Antibody substitutions against a MIP18 family-like domain-containing protein

The target was a MIP18 family-like domain-containing protein, with the sequence: MSSLEDNIVKAIQKVYDPEIPVNIYELGLIYDIKIKDDGDVDIDMTLTSPFCPVAGTLPKEVAARVSEVEGVKKANVELVFEPAWSIDLMSDEAKLELNMTDNFSV

The starting antibody Fv, its heavy chain (HC) and light chain (LC) each numbered sequentially, was: VH: QVQLVQSGAEVKKPGASVKVSCKAFGYIFTDYSIHWVRQAPGQGLEWVGWIFPLYGISNYAQKFQGRVTMTRDTSISTAYMELSRLRSDDTAVYYCARHLDGEPASAIWGQGTMVTVSS VL: DIQMTQSPSSVSASVGDRVTIACRASESVDTSFNWYQQRPGKAPQLLIYAASNLQSGVPSRFSGSGSGTDFTLTINSLQPEDFATYYCQQSLGPRFTFGGGTKLEIK

All structures and binding outcomes described here were predicted by computer, not measured.

The first trial changed HC Trp50 to Ala in CDR-H2, where the tryptophan lay against target Ile20, Pro21 and Leu98. Computed binding went down sharply, and the antibody could no longer be placed on the target with confidence. A methyl group probably left bare a hydrophobic patch that the indole had covered. The starting design remained the running best.

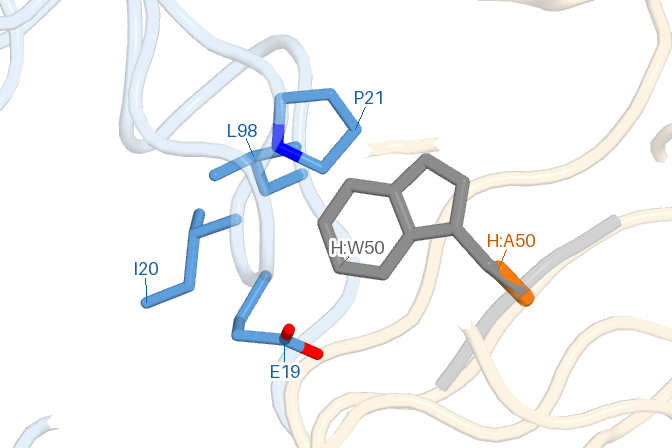
HC Trp50 to Ala, with the old side chain in gray, the new one in orange, and target Glu19, Ile20, Pro21 and Leu98 in blue. Only one of the repeated predictions is pictured each time, with dashes for its possible hydrogen bonds; the text counts only contacts that most of the models share.

The second trial combined HC Ser58 to Arg in CDR-H2 with LC Arg95 to Tyr in CDR-L3. The serine shared a backbone hydrogen bond with target Asn99, and the original arginine formed a salt bridge with target Glu97. The pair was computed to be strongly unfavorable, and no reliable complex emerged. Tyrosine could not have kept the salt bridge, though the added bulk at HC 58 may also have mattered.

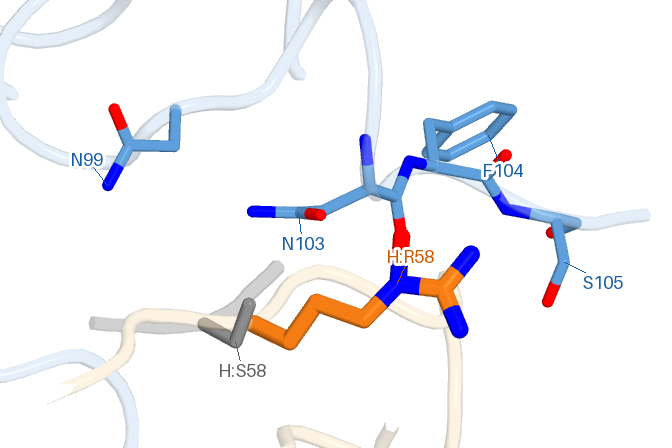
HC Ser58 to Arg, shown with target Asn99, Asn103, Phe104 and Ser105.

Next came HC Tyr55 to Leu in CDR-H2. The tyrosine hydrogen-bonded to the backbone of target Thr48 and nestled against that residue, Trp85 and Ile87. Computed binding went down, and the binding geometry became uncertain. Leucine has neither a hydroxyl nor a flat ring, so hydrophobicity alone was apparently not enough here.

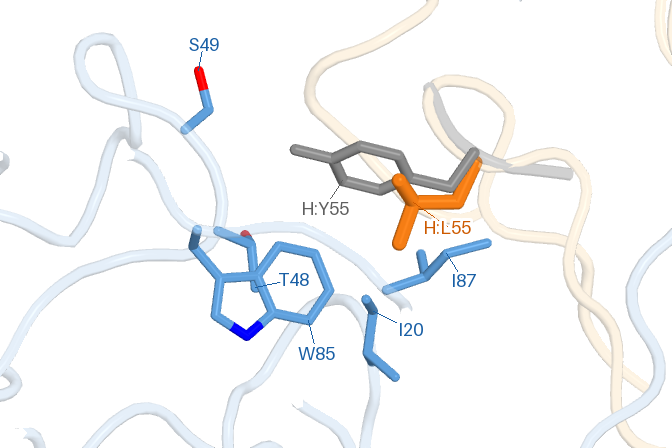
HC Tyr55 to Leu among target Ile20, Thr48, Ser49, Trp85 and Ile87.

The fourth trial made two substitutions, HC Asp101 to Glu in CDR-H3 and LC Ser32 to Tyr in CDR-L1. The aspartate only grazed target Pro18, and the serine had no lasting contact. Computed binding went up a great deal, and both were carried into the running best. The glutamate rested on target Pro18 and made a backbone-to-backbone hydrogen bond with it. The tyrosine lay against target Tyr16 and hydrogen-bonded to its backbone and to target Glu61. Elsewhere, HC Asp31 met target Pro53 and HC Ser58 added a hydrogen bond to target Asn99, which HC Tyr60 stopped touching. Longer side chains plausibly bridged gaps, but neither substitution could be credited alone.

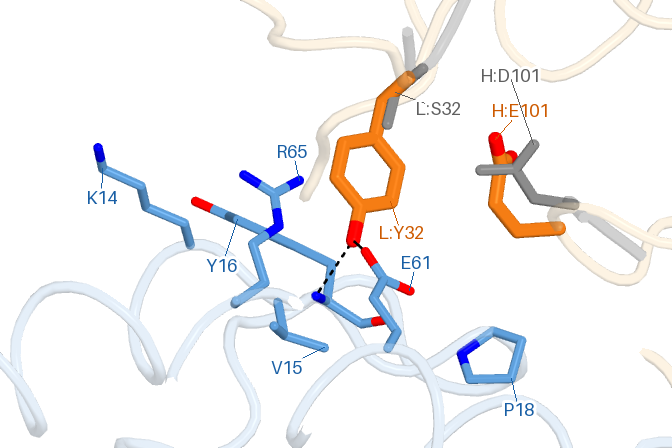
LC Ser32 to Tyr and HC Asp101 to Glu, with target Lys14, Val15, Tyr16, Pro18, Glu61 and Arg65.

The fifth trial paired HC Asp31 to Thr in CDR-H1 with HC Phe52 to Lys in CDR-H2. The aspartate touched target Pro53, while the phenylalanine covered target Glu19 and Ile20. The result was a large drop in computed binding, with no dependable pose. Putting a charge where a ring had met isoleucine was one likely cost, although the two effects were not separated.

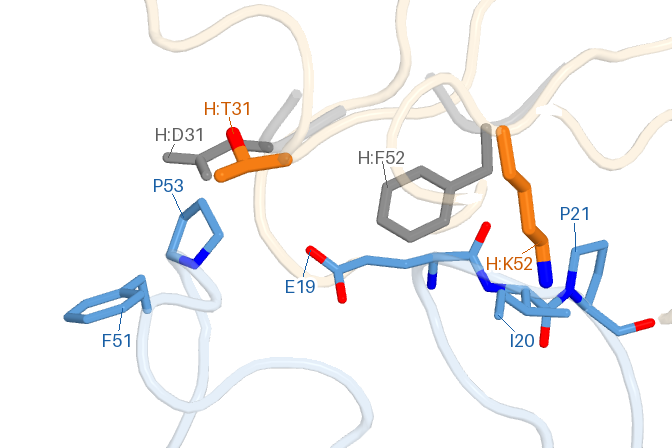
HC Phe52 to Lys and HC Asp31 to Thr, with target Glu19, Ile20, Pro21, Phe51 and Pro53.

The sixth trial changed HC His99 to Asn in CDR-H3, where the histidine had made no consistent contact. This was computed to be favorable and joined the running best. The asparagine hydrogen-bonded to target Glu19 and to the backbone of target Pro18, while HC Asp31 slipped off target Pro53. The compact amide seemed to reach polar partners that the imidazole ring had missed.

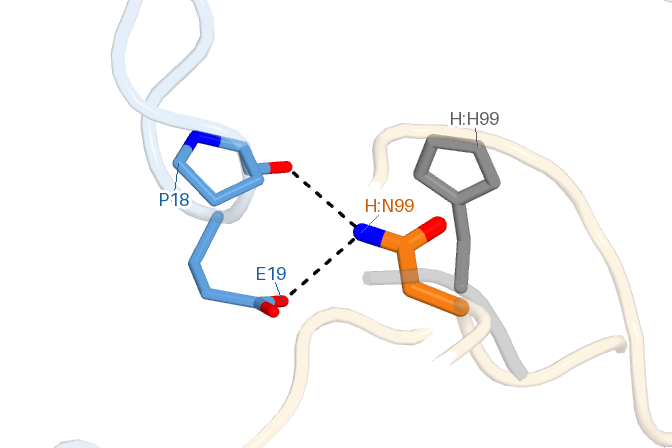
HC His99 to Asn beside target Pro18 and Glu19.

In the same loop, the seventh trial changed HC Gly102 to Val. The glycine had only brushed target Pro18, Glu19 and Val54. Computed binding fell steeply, leaving no trustworthy structure to inspect. There may have been no room for a branched side chain, or the loop may have needed backbone angles that glycine adopts most easily.

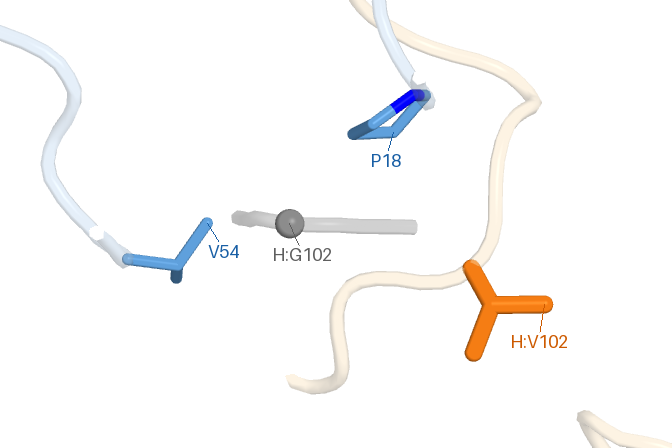
HC Gly102 to Val near target Pro18 and Val54.

The eighth trial brought together HC Ser58 to Thr and HC Glu101 to Thr. In the running best, the serine's backbone hydrogen-bonded to target Asn99, and the glutamate now leaned on target Pro53. Computed binding went down. HC Thr58 still bonded to target Asn99, while HC Thr101 touched target Pro18 and bonded to its backbone. HC Tyr32 and HC Glu103 gained contacts with target Glu19 and Val54 respectively, but HC Tyr55 lost its hold on target Thr48, and HC Pro104 left target Pro18. Those losses may have outweighed the gains, with either substitution responsible.

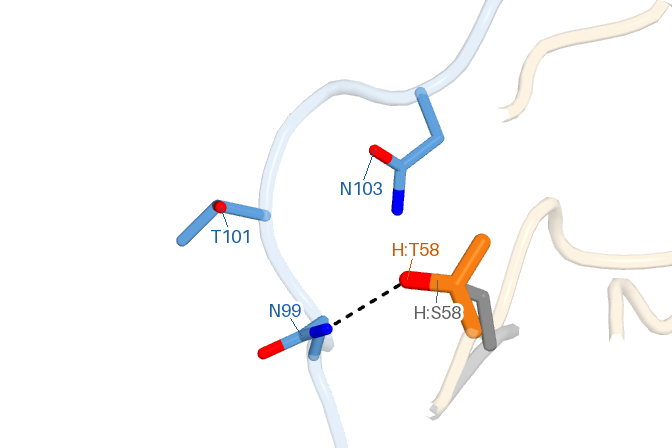
HC Ser58 to Thr, shown with target Asn99, Thr101 and Asn103.

The ninth trial took HC Asp31 to Arg. By then the aspartate made only glancing contact with target Glu19 and Phe51. The substitution was computed to be highly unfavorable. The arginine settled against target Phe51, so the contacts did not explain the decline.

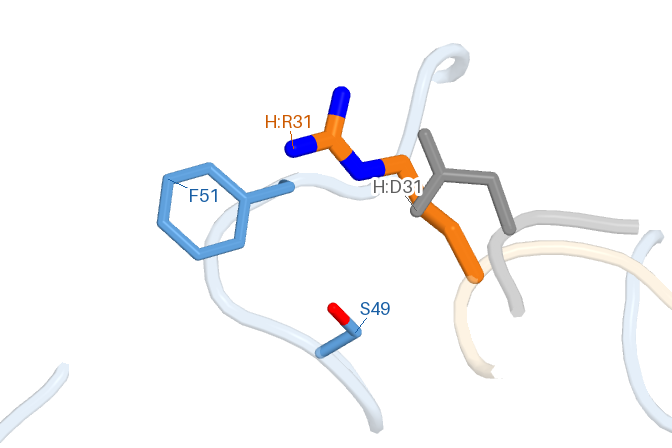
HC Asp31 to Arg next to target Ser49 and Phe51.

The tenth trial changed LC Tyr32 to Val and, in CDR-L3, LC Leu92 to Ile. Both original residues pressed against target Tyr16, and the tyrosine also bonded to its backbone. Computed binding went far down, and the complex could not be modelled reliably. Valine lacks tyrosine's reach and hydroxyl, and isoleucine branches differently from leucine, so either could have spoiled the fit.

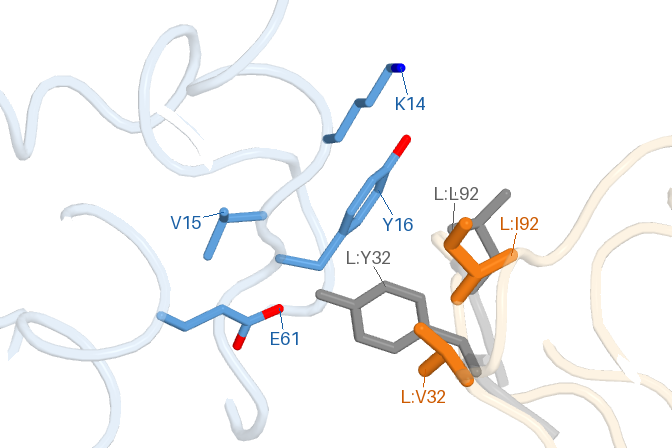
LC Tyr32 to Val and LC Leu92 to Ile, with target Lys14, Val15, Tyr16 and Glu61.

The eleventh trial changed HC Trp50 to Lys, replacing the ring that covered target Ile20, Pro21 and Leu98. A severe loss of computed binding followed, with no clear placement of the antibody. Lysine is long but narrow and charged, probably a poor match for three nonpolar side chains.

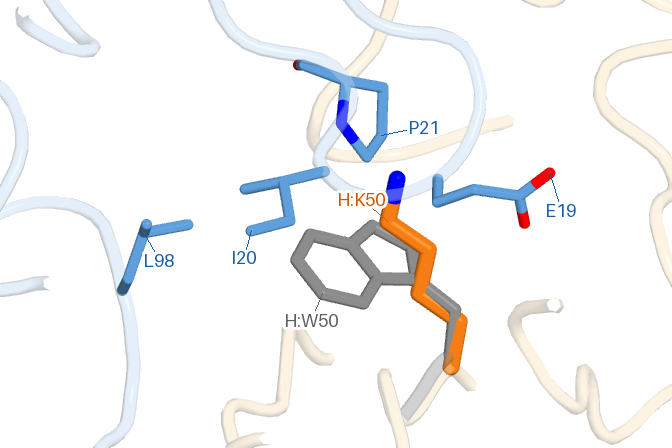
HC Trp50 to Lys facing target Glu19, Ile20, Pro21 and Leu98.

In the twelfth trial the substitution was HC Pro104 to Phe, in CDR-H3, where the proline sat against target Pro18. Computed binding went down markedly. The phenylalanine spread across target Pro18 through Pro21, and HC framework residues 71 to 73 picked up contacts with target Thr101 and Phe104. However, HC Ser33 lost its packing against target Glu19, HC Asn99 lost its hydrogen bond to that residue, and HC Trp50 left target Ile20. The ring seemed to make its contacts by displacing more valuable ones.

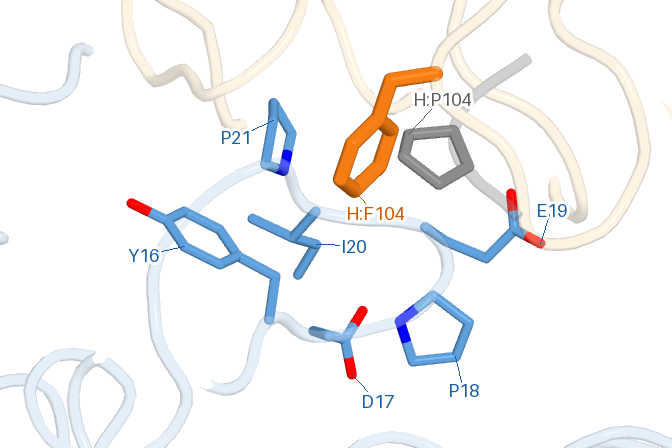
HC Pro104 to Phe along the target stretch from Tyr16 to Pro21.

The thirteenth trial changed HC Glu101 to Trp, at the position touching target Pro53. It was computed to be very unfavorable. The tryptophan lay on target Pro18 instead, and HC Ser58 gained a hydrogen bond to the backbone of target Asn99. Meanwhile HC Pro104 lost target Pro18, HC Tyr55 stopped packing against target Thr48, and the bond from HC Asn99 to target Glu19 disappeared. The indole probably crowded its neighbors in the loop.

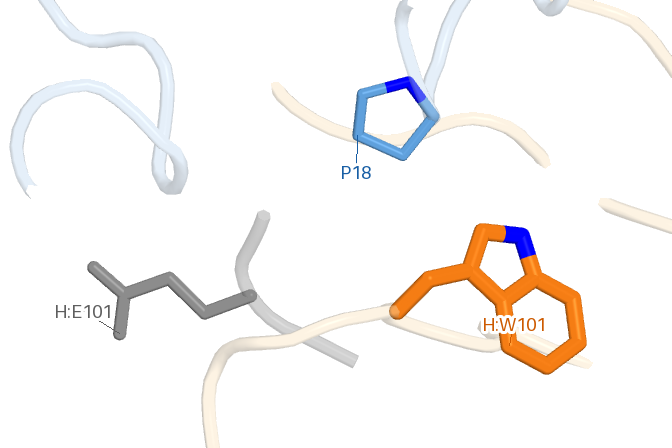
HC Glu101 to Trp beside target Pro18.

The fourteenth trial combined HC Pro104 to Trp with LC Pro94 to Met in CDR-L3. The HC proline rested on target Pro18, and the LC proline skimmed target Pro21, Glu97 and Leu98. Together the substitutions sent computed binding far down. The tryptophan touched target Asp17, Pro18 and Pro21, the methionine touched target Val22, Glu97 and Leu98, and both hydrogen-bonded to the target backbone. The HC framework gained bonds too. Yet HC Tyr55 lost its packing against target Thr48, and HC Ser33 and HC Asn99 lost the same contacts with target Glu19 as they had with phenylalanine at HC 104. That repetition suggested bulk there was disruptive, leaving the methionine's effect unknown.

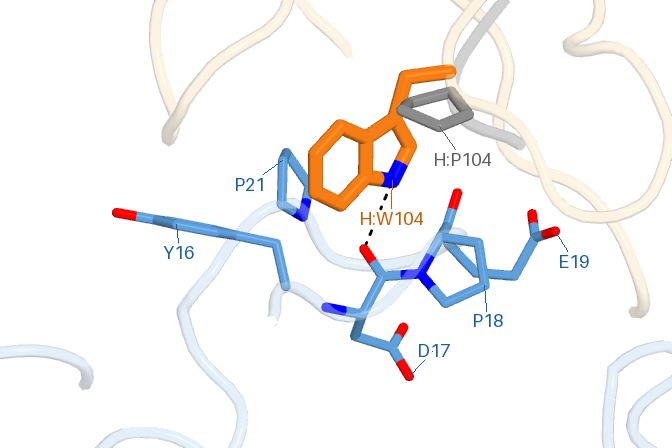
HC Pro104 to Trp, with target Tyr16, Asp17, Pro18, Glu19 and Pro21.

The fifteenth trial joined HC Tyr32 to Asn in CDR-H1 with HC Glu103 to Asp in CDR-H3. The tyrosine lay against target Pro53, and the glutamate scarcely reached target Pro18. Computed binding dropped heavily, and no convincing pose was found. Aromatic rings pack well against proline, so losing this one was a plausible cause, though it was not tested alone.

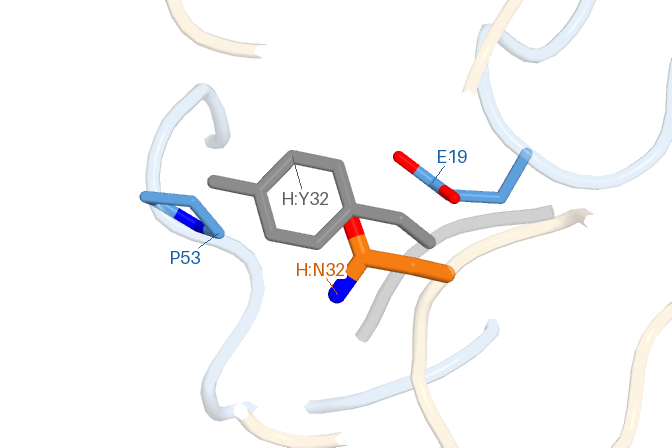
HC Tyr32 to Asn near target Glu19 and Pro53.

The sixteenth trial changed HC Trp50 to Leu, again opposite target Ile20, Pro21 and Leu98. This was computed to be strongly unfavorable, and the antibody's position was left in doubt. Taken with alanine and lysine, leucine suggested that the patch needed the breadth of the indole as well as a nonpolar surface.

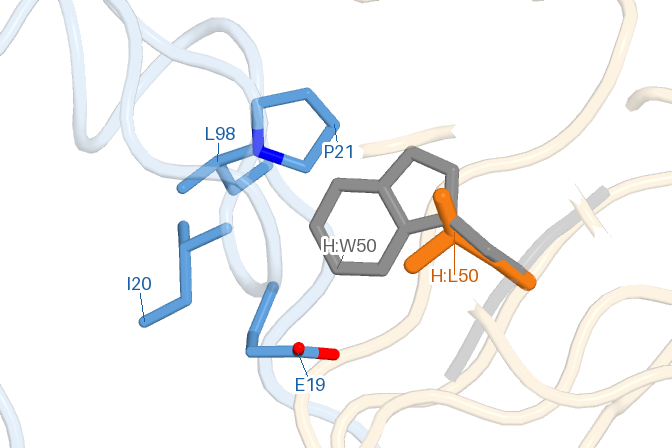
HC Trp50 to Leu facing target Glu19, Ile20, Pro21 and Leu98.

The seventeenth trial reversed a charge with HC Glu103 to Lys, at a position in faint contact with target Pro18. Computed binding went up, and the lysine entered the running best. It touched target Pro18 just as lightly, but HC Asp31 regained target Pro53 and HC Tyr32 closed onto target Glu19. Its own contacts did not explain the gain. A positive charge may have suited the neighborhood of target Asp17 and Glu19, though no salt bridge appeared.

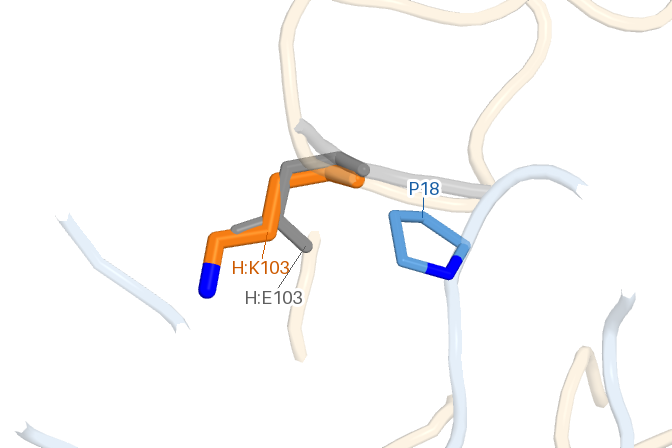
HC Glu103 to Lys near target Pro18.

The eighteenth trial shortened HC Ile57 to Val in CDR-H2, where the isoleucine contacted target Ile87, Leu98 and Met100. Computed binding was essentially unchanged, and the running best kept isoleucine. The valine retained target Leu98 and Met100 and exchanged Ile87 for Ile20, while HC Tyr32 lost target Glu19. This hydrophobic site apparently tolerated either branched side chain.

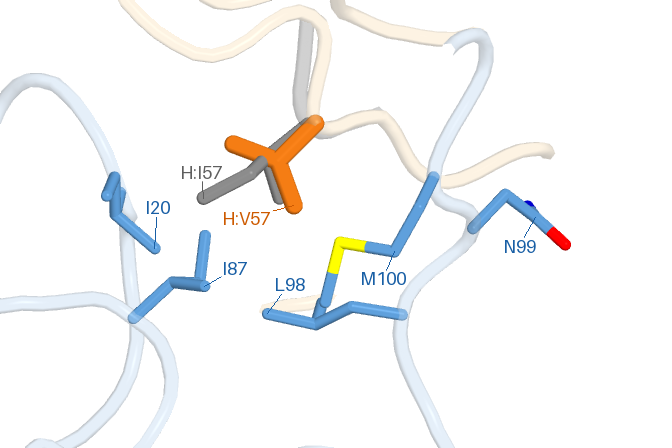
HC Ile57 to Val among target Ile20, Ile87, Leu98, Asn99 and Met100.

The best design overall carried HC His99 to Asn, HC Asp101 to Glu, HC Glu103 to Lys and LC Ser32 to Tyr. Its computed binding was far above that of the start, and its interface was predicted with confidence. Its sequence was: VH: QVQLVQSGAEVKKPGASVKVSCKAFGYIFTDYSIHWVRQAPGQGLEWVGWIFPLYGISNYAQKFQGRVTMTRDTSISTAYMELSRLRSDDTAVYYCARNLEGKPASAIWGQGTMVTVSS VL: DIQMTQSPSSVSASVGDRVTIACRASESVDTYFNWYQQRPGKAPQLLIYAASNLQSGVPSRFSGSGSGTDFTLTINSLQPEDFATYYCQQSLGPRFTFGGGTKLEIK

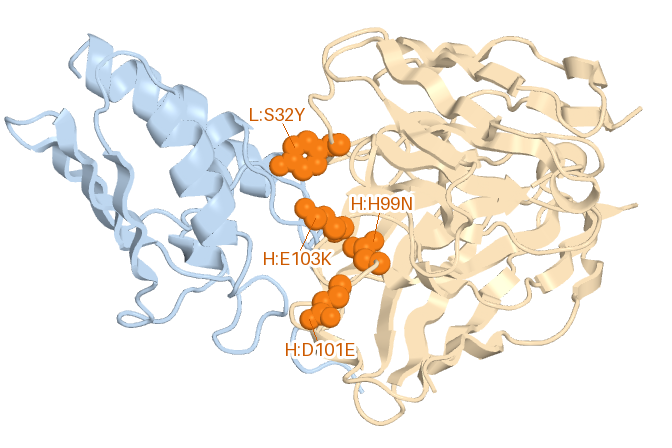
The whole final complex, with the target in pale blue, the antibody in pale orange and the side chains that differ from the start as orange spheres.

Against this target, the predictions favored a binder that surrounded the stretch from Tyr16 to Pro21 with aromatic rings and well-placed hydrogen bonds. They favored tryptophan at HC 50 over target Ile20, Pro21 and Leu98, asparagine at HC 99 for target Pro18 and Glu19, and, nearby, tyrosine at HC 55 for target Thr48. Lysine was preferred to glutamate at HC 103, and HC 57 accepted isoleucine or valine. Evidence from paired substitutions also supported LC Tyr32 and LC Leu92 on target Tyr16, HC Phe52 on target Ile20, HC Tyr32 and HC Glu101 on target Pro53, HC Ser58 along target Asn99, and LC Arg95 opposite target Glu97.

The predictions disfavored shrinking the aromatic contacts, placing arginine at HC 31, or crowding CDR-H3 with tryptophan at HC 101, valine at HC 102 or a large ring at HC 104. Wherever added bulk cost the hydrogen bond between HC Asn99 and target Glu19, computed binding fell despite the new contacts.